# Substitutions in a minibinder directed at an M48 family metallopeptidase

## Sequences and site

Target, an M48 family metallopeptidase from Pseudomonadota: MKVGAGKTAIVTMNRGQIAVTMPSGRVDPELVKAMLPRWYLDHAREVFNRVLDQYLSFFKGHQRPRLIVRAMQSRWGSLSPAGTMTLNANLIRAPRACIEYVVAHELCDLKHRNHDASFFRLFGQVMLDWEKRKQRLETALL

Starting binder, 70 residues: DEFEIFKALARKLFSSKKDSDVDFEAGGRRYRARYRYNPETGEFTLTILDIPEEEMDRWPVLLLEILASL

Co-folded model of the target and the binder:
């Protein structure tokens, strides 16, 4: 991530650690604020696409949904009849297990549009602990 | 929020210009913060260590938001 003209904040991710390097010798919060909205969305898109690809393997014979990421007021995700999956950008603040829960839940709509017994039987086959992950999501992003 | 103690710690570390390693707790989990200052370049590095794999996706967001709030 770049943080203004002639200065660069560098985010480095390694196994189990994350580093931010400020080459200017000072943190400039206003420059970080200016860059953050786009970095936030780009990062969420990268993560959500990776999770989508991981779980799509359970749904052979279905086309990969088109993914839209945006801030949403009242829901974590949806899957349209036209095959567009929309995910709430704020979901990036949750543990990965919660992101996986939302993605897998929306993917189950490809086979069962109603959330009846067949839907939840499928969901349990895809993700055995989905109830625990749902509970985590409800408390993680209050 | 669950990271308010870390926000205060980060402000202190960045102003110190002094290498340090500190442990902190957030969200019921223990982490280590490593601050390094290079006096030749003025470069600062803050590293968060011992992040579980499931937290790796959200930690860059949390860290950048804290930096934006300083």
């Amino acid at each position: 991530m770049k943080v203004g003209a002639g200065k660069t904040a560098i985010v480095t991710m390694n196994r189990g650690q994350i580093a931010v390097t400020m080459p200017s010798g000072r943190v400039d919060p206003e420059l970080v604020k200016a860059m953050l909205p786009r970095w936030y969305l780009d990062h969420a898109r990268e993560v959500f696409n990776r999770v989508l690809d991981q779980y799509l393997s359970f749904f052979k014979g279905h086309q990969r949904p088109r993914l839209i990421v945006r801030a949403m007021q009242s829901r974590w995700g949806s899957l349209s009849p036209a095959g567009t999956m929309t995910l709430n950008a704020n979901l990036i603040r949750a543990p990965r297990a919660c992101i996986e829960y939302v993605v897998a839940h929306e993917l189950c709509d490809l086979k069962h549009r109603n959330h009846d017994a067949s839907f939840f039987r499928l969901f349990g086959q895809v993700m055995l602990d989905w109830e625990k992950r749902k509970q985590r999501l409800e408390t993680a992003l209050l | 929020d669950e990271f308010e103690i870390f926000k205060a710690l980060a402000r202190k570390l960045f102003s110190s210009k002094k290498d340090s390693d500190v442990d902190f707790e957030a969200g019921g989990r223990r982490y280590r913060a490593r601050y390094r200052y290079n006096p030749e370049t003025g470069e600062f590095t803050l590293t968060i260590l011992d992040i579980p794999e499931e937290e790796m996706d959200r930690w860059p967001v949390l860290l950048l938001e804290i930096l934006a709030s300083l």

In the starting complex, the binder's third strand and the following loop paired with the target backbone between G16 and G25. The binder's second helix lay across a largely nonpolar target surface that included V11, M13, I18, L36, W39 and Y40, with acidic side chains reaching target R50, R93, R96 and R136.

All structures and changes in binding described here were computed, not measured. Each variant was compared with the parent sequence, meaning the best design up to that point.

## The binder's second helix and the preceding loop

The binder bearing I51→V was predicted to perform like the parent sequence. Valine kept this loop position's backbone hydrogen bond and packing with target G16 but no longer reached Q17 or I18, suggesting that those contacts were dispensable. The substitution was not adopted.

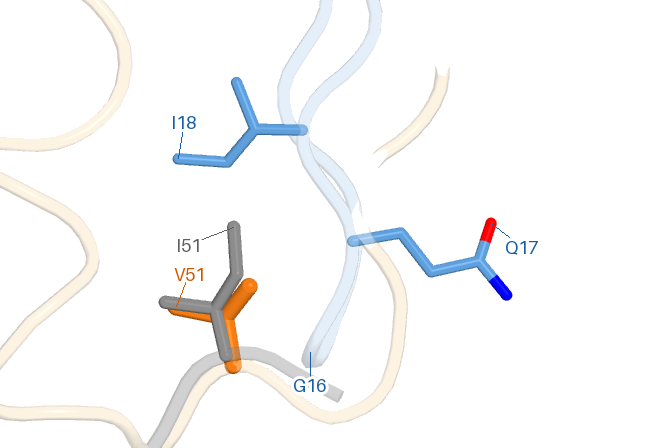
I51→V beside target G16, Q17 and I18, with the old side chain in gray, the new one in orange and target residues in blue. Here and below, any dashes link polar atoms that lie close in one sampled model; some don't hold up in repeat predictions, and the text doesn't count them.

The predicted outcome of E43→M/L64→I was a loss of binding to the target. On the binder's strand, methionine kept the glutamate's contacts with target T21 and P23 and added M22. On the helix, isoleucine met target V11, L36 and W39, as leucine had. Binder E53 lost its packing against target R96, but the contacts gave no clear explanation, and the pair was discarded.

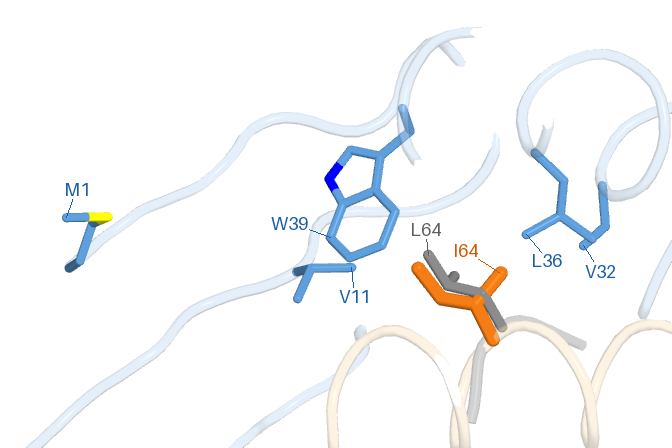
L64→I near target V11, V32, L36 and W39.

With D57→E, the binder was expected to bind about as tightly as before. The longer helix side chain kept its salt bridge to target R96 and its contact with V47, and the backbone still hydrogen-bonded to H43. It gave up the salt bridge to target R50 while gaining packing against R96, possibly an even exchange. The parent sequence was kept.

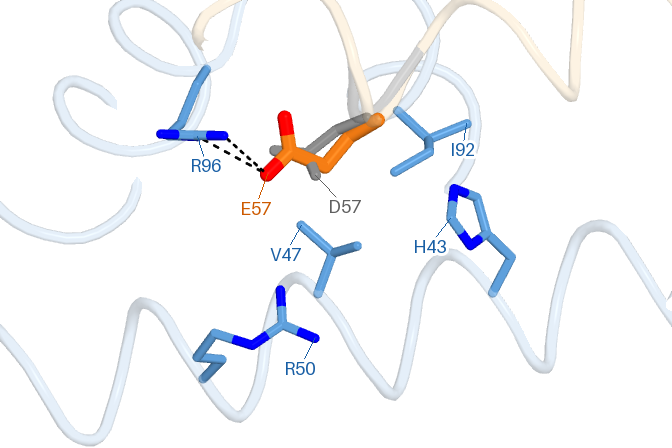
D57→E among target H43, V47, R50 and R96.

Once D57→N/P60→F was made, the modelled interaction with the target was severely undermined. Neutral asparagine lost the salt bridges to target R50 and R96. Phenylalanine kept the proline's contact with target M13 but exchanged I18 and W39 for V3, V11 and H43. Binder E53 and E54 also lost links to target R96 and R136, respectively. The missing charge, the added bulk or both may have disturbed this end of the helix, and neither substitution was retained.

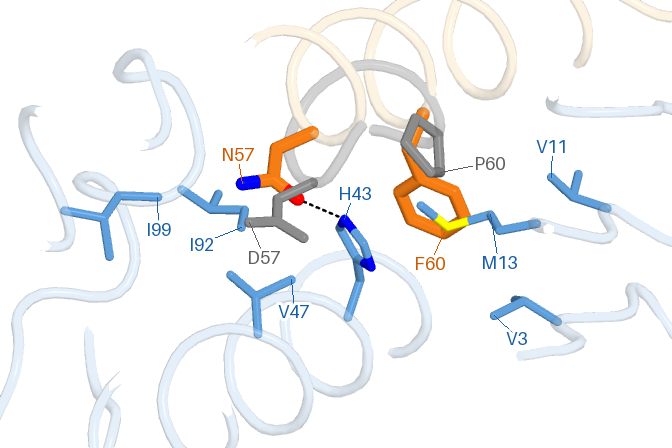
D57→N/P60→F with target V3, V11, M13, H43, V47 and I92.

Once L64→I was introduced alone, the design became a weaker binder in the prediction. Target V11, L36 and W39 remained in contact, and new polar interactions elsewhere did not compensate. A side chain branched at the β-carbon may suit this helical position less well, although the contacts did not show why. This substitution could therefore account for the earlier loss with E43→M/L64→I, and leucine stayed.

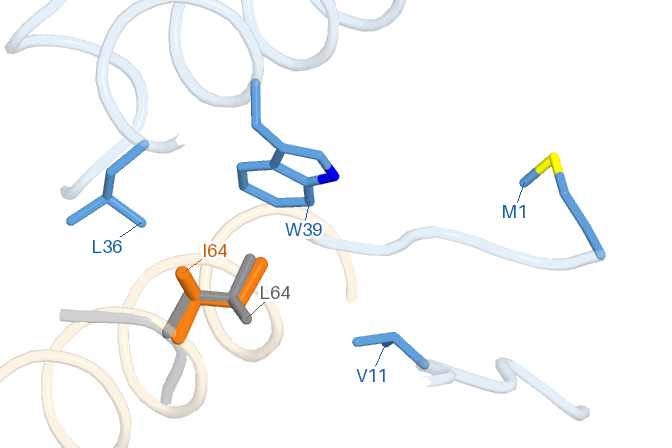
L64→I against target V11, L36 and W39.

The binder bearing V61→R was predicted to underperform the parent sequence by a wide margin. Valine had rested against target Y40 and I92. Arginine kept Y40, lost I92 and placed its positive charge beside target R93, while binder E53 lost its hydrogen bond to target R96. Repulsion and poorer nonpolar packing were the likely causes, and the variant was rejected.

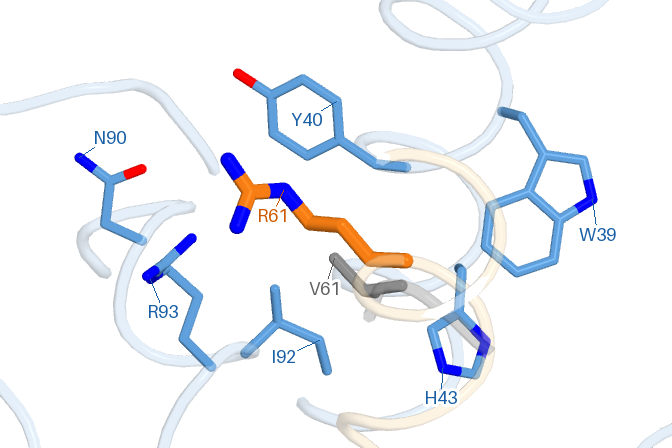
V61→R beside target Y40, I92 and R93.

The computed outcome of I51→V/V61→I was a gain in binding to the target. Isoleucine at binder position 61 kept target Y40 and I92 and extended to W39 and H43, while binder E54 gained contacts with target P95 and the A97 backbone. Because I51→V alone had made no real difference, the gain probably came from fuller packing at position 61. Both substitutions entered the parent sequence.

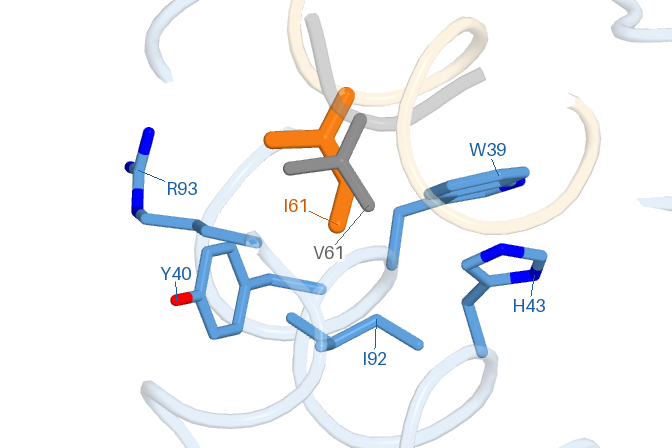
V61→I among target W39, Y40, H43 and I92.

With P60→W, the binder was expected to bind much less tightly. Tryptophan retained the proline's contacts with target M13, I18 and W39 and added M1, V11 and H43. Elsewhere, binder F14, F44 and V51 lost packing against target V27, R26 and G16, respectively. A large ring here may have shifted the binder on the site, which would also fit the earlier phenylalanine variant. Proline was kept.

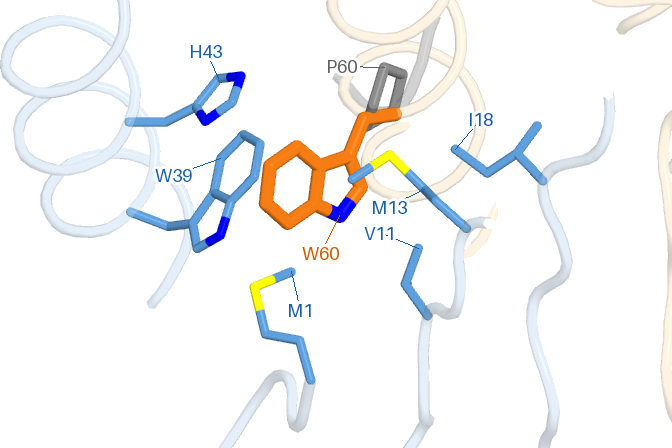
P60→W with target M1, V11, M13, I18, W39 and H43.

## The strand pairing near target M22 to V27

Once F44→K was made, the predicted interaction with the target was undermined. The backbone hydrogen bond from this strand position to target M22 survived, and lysine added one to the G25 backbone. However, it lost the phenylalanine's contacts with target R26 and V27, and binder F14 also left V27. A long, charged side chain appeared poorly suited to this spot, and it was not adopted.

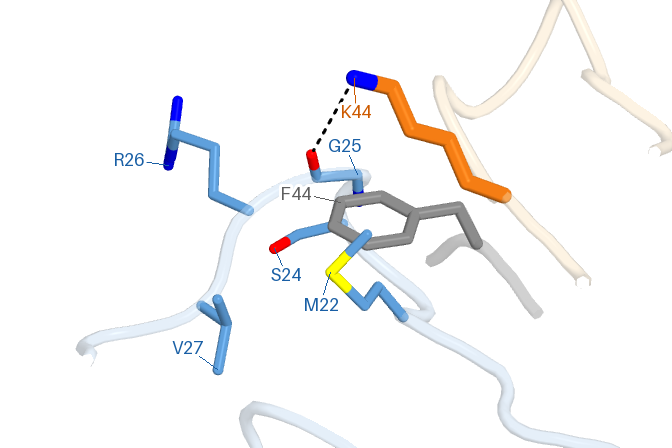
F44→K beside target M22, G25, R26 and V27.

Once F44→A was introduced, the design became a tighter binder in the model. Alanine kept the backbone bond to target M22 but packed only against G25, giving up R26 and V27. Binder K17 and Y37 now reached target G25, and binder T45 packed against target T21. The small side chain may have let the target loop settle closer to the binder, an opening that lysine would not have provided. This variant became the parent sequence.

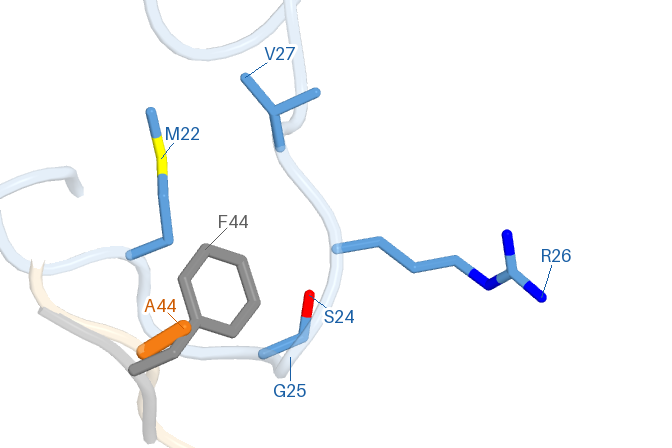
F44→A beside target M22, G25, R26 and V27.

The binder bearing F14→V/L46→M was predicted to underperform the parent sequence. In the binder's first helix, valine still touched target V27 but not M22, while methionine preserved the strand's backbone bond to target V20. Binder K17 and Y37 lost target G25, and binder E43 lost target P23, suggesting a looser fit around the loop. The two effects could not be separated, and both substitutions were dropped.

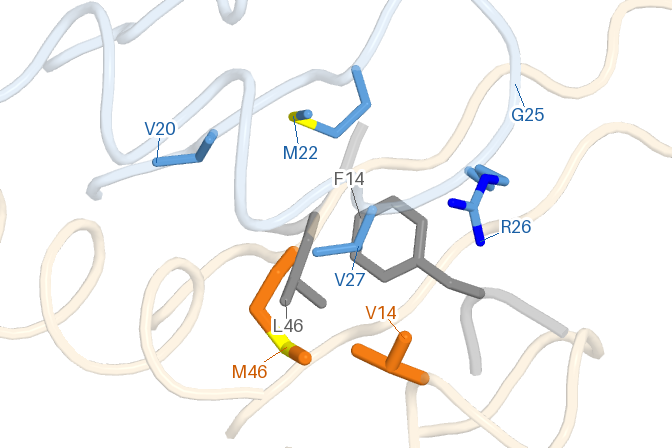
F14→V/L46→M near target V20, M22, G25 and V27.

## The helix face and its flanking contacts

The predicted outcome of E43→L/I61→M was a loss of binding to the target. Leucine met target T21 and P23, as glutamate had. Methionine kept target W39 and Y40 and reached L36 but lost H43 and I92, and binder E54 lost its bond to the target A97 backbone. The larger contact changes lay at position 61, although its effect was not isolated. The parent sequence was retained.

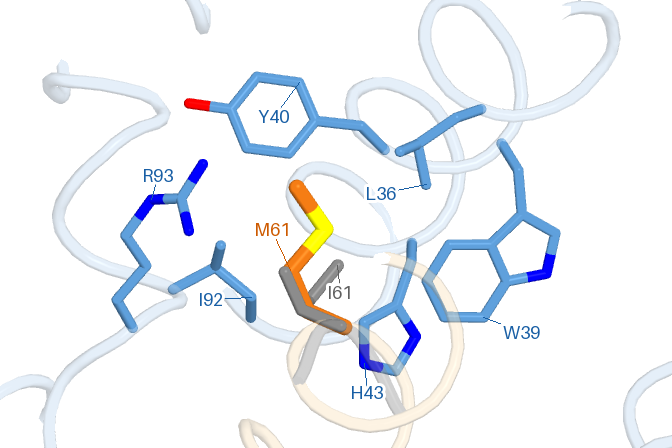
I61→M among target L36, W39, Y40, H43 and I92.

With V51→H/L64→Y, the binder was expected to bind far less tightly. Histidine added contact with target Q17, but a side-chain hydrogen bond to G16 replaced the backbone pairing. Tyrosine kept target V11 and W39 and touched M1, while losing V20, V32 and L36. Binder contacts with target G25 and V27 were also lost. The tyrosine may have been too large and polar for the leucine's pocket, though histidine could have contributed. Neither was kept.

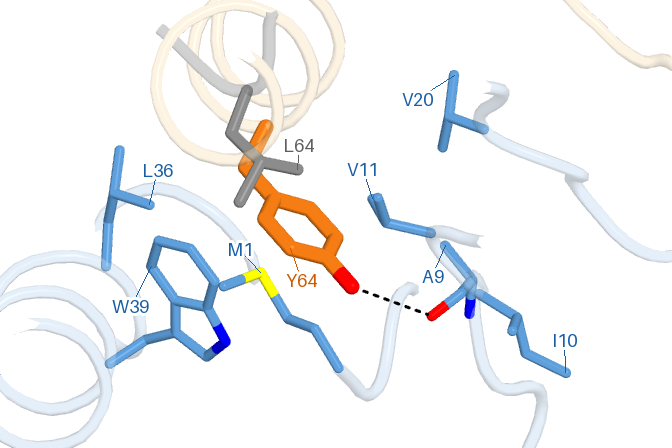
L64→Y with target M1, V11, V20, L36 and W39.

Once A44→L/V51→I was made, the modelled interaction with the target was undermined. Leucine had the same target partners as alanine, but binder K17 and Y37 lost target G25, and binder T45 no longer packed against target T21. Isoleucine regained target Q17. Since isoleucine and valine had earlier been interchangeable at position 51, renewed bulk at position 44 was the likelier cause. The variant was set aside.

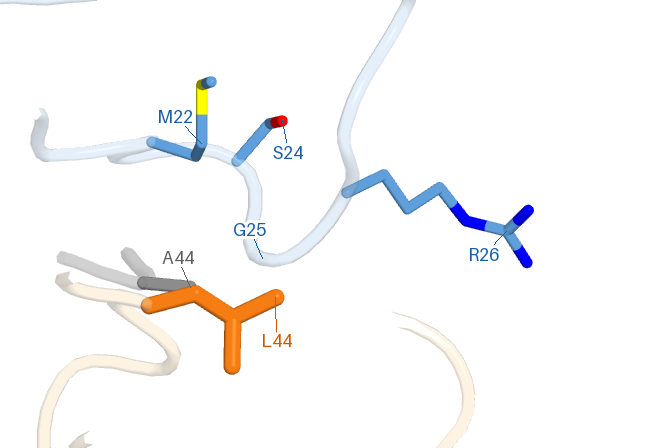
A44→L beside target M22, G25 and R26.

Once E2→R/L70→A was introduced, the design was predicted to be neither a tighter nor a weaker binder. E2 had made no stable target contact, and arginine only grazed target L141 and L142. Alanine traded the leucine's packing on target V27 for glancing contact with V27 and P29, while binder R58 gained contacts with target A140 and L142. The binder's ends appeared to matter little, and the parent sequence was unchanged.

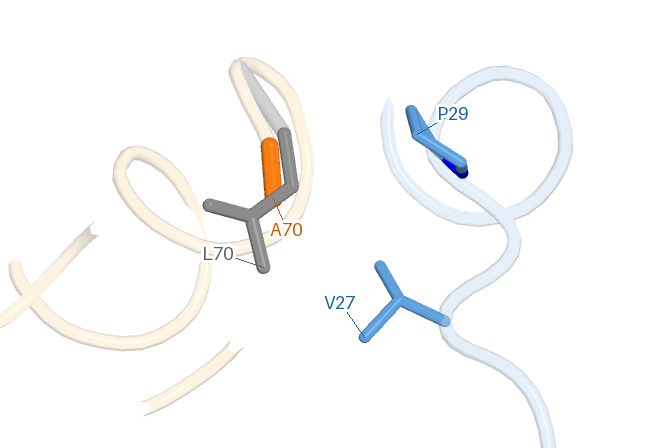
L70→A near target V27 and P29.

The binder bearing I61→M/E65→F was predicted to underperform the parent sequence. Methionine kept target Y40 and I92 but lost W39 and H43. Phenylalanine removed the glutamate's salt bridge to target R93 and only brushed L36, and binder E54 lost target P95 and A97. Either substitution could have been responsible, although methionine had covered less of the isoleucine's site in both variants that contained it. Neither was adopted.

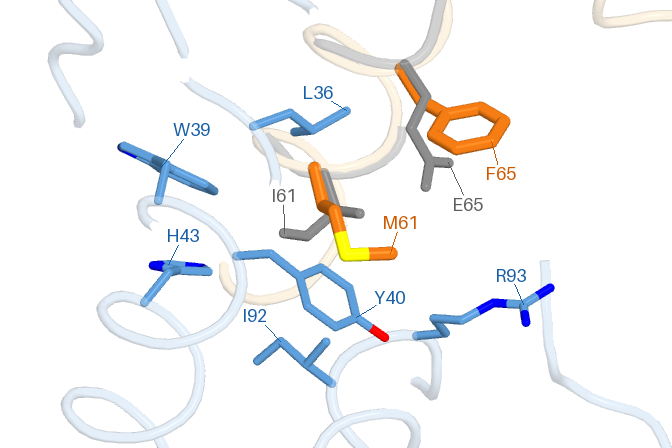
I61→M/E65→F among target L36, W39, Y40, H43, I92 and R93.

## Side-chain preferences across the site

The best design carried F44→A/I51→V/V61→I. It was predicted to bind far better than the starting design, and its interface was modelled with confidence.

Final binder: DEFEIFKALARKLFSSKKDSDVDFEAGGRRYRARYRYNPETGEATLTILDVPEEEMDRWPILLLEILASL

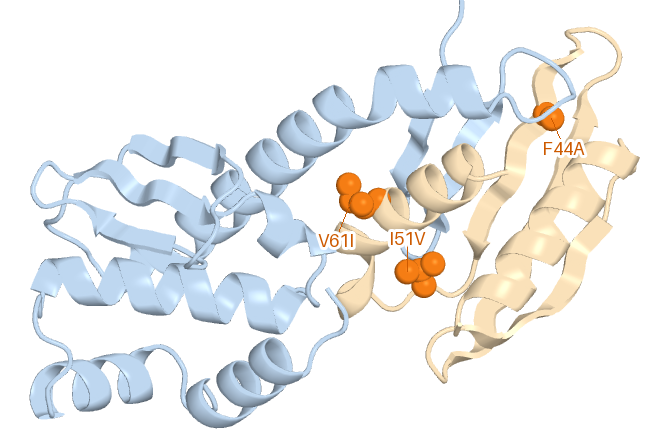
The final complex, with the target in pale blue, the binder in pale orange and the side chains that differ from the start as orange spheres.

The predictions favored a binder that kept its backbone pairing, from position 42 to 51, with target G16 to G25. Within that stretch, alanine at position 44 was preferred to phenylalanine, lysine or leucine, apparently because it let neighboring binder residues close around target G25. Valine or isoleucine served at position 51, and F14 in the first helix supplied packing against target M22 and V27.

On the second helix, the predictions favored nonpolar side chains of closely matched size: proline at 60 against target M13, I18 and W39, isoleucine at 61 among W39, Y40, H43 and I92, and leucine at 64 among V11, V20, V32, L36 and W39. Acidic residues at binder positions 53, 54, 57 and 65 complemented the target's arginines, with either aspartate or glutamate tolerated at 57.

The predictions argued against aromatic bulk at position 60, a positive charge at 61 beside target R93, and isoleucine at 64. Variants with tyrosine at 64, methionine at 61 or an uncharged residue at 57 or 65 also fared worse, although each carried a second substitution. Overall, the modelled site favored a close fit over the largest possible side chains.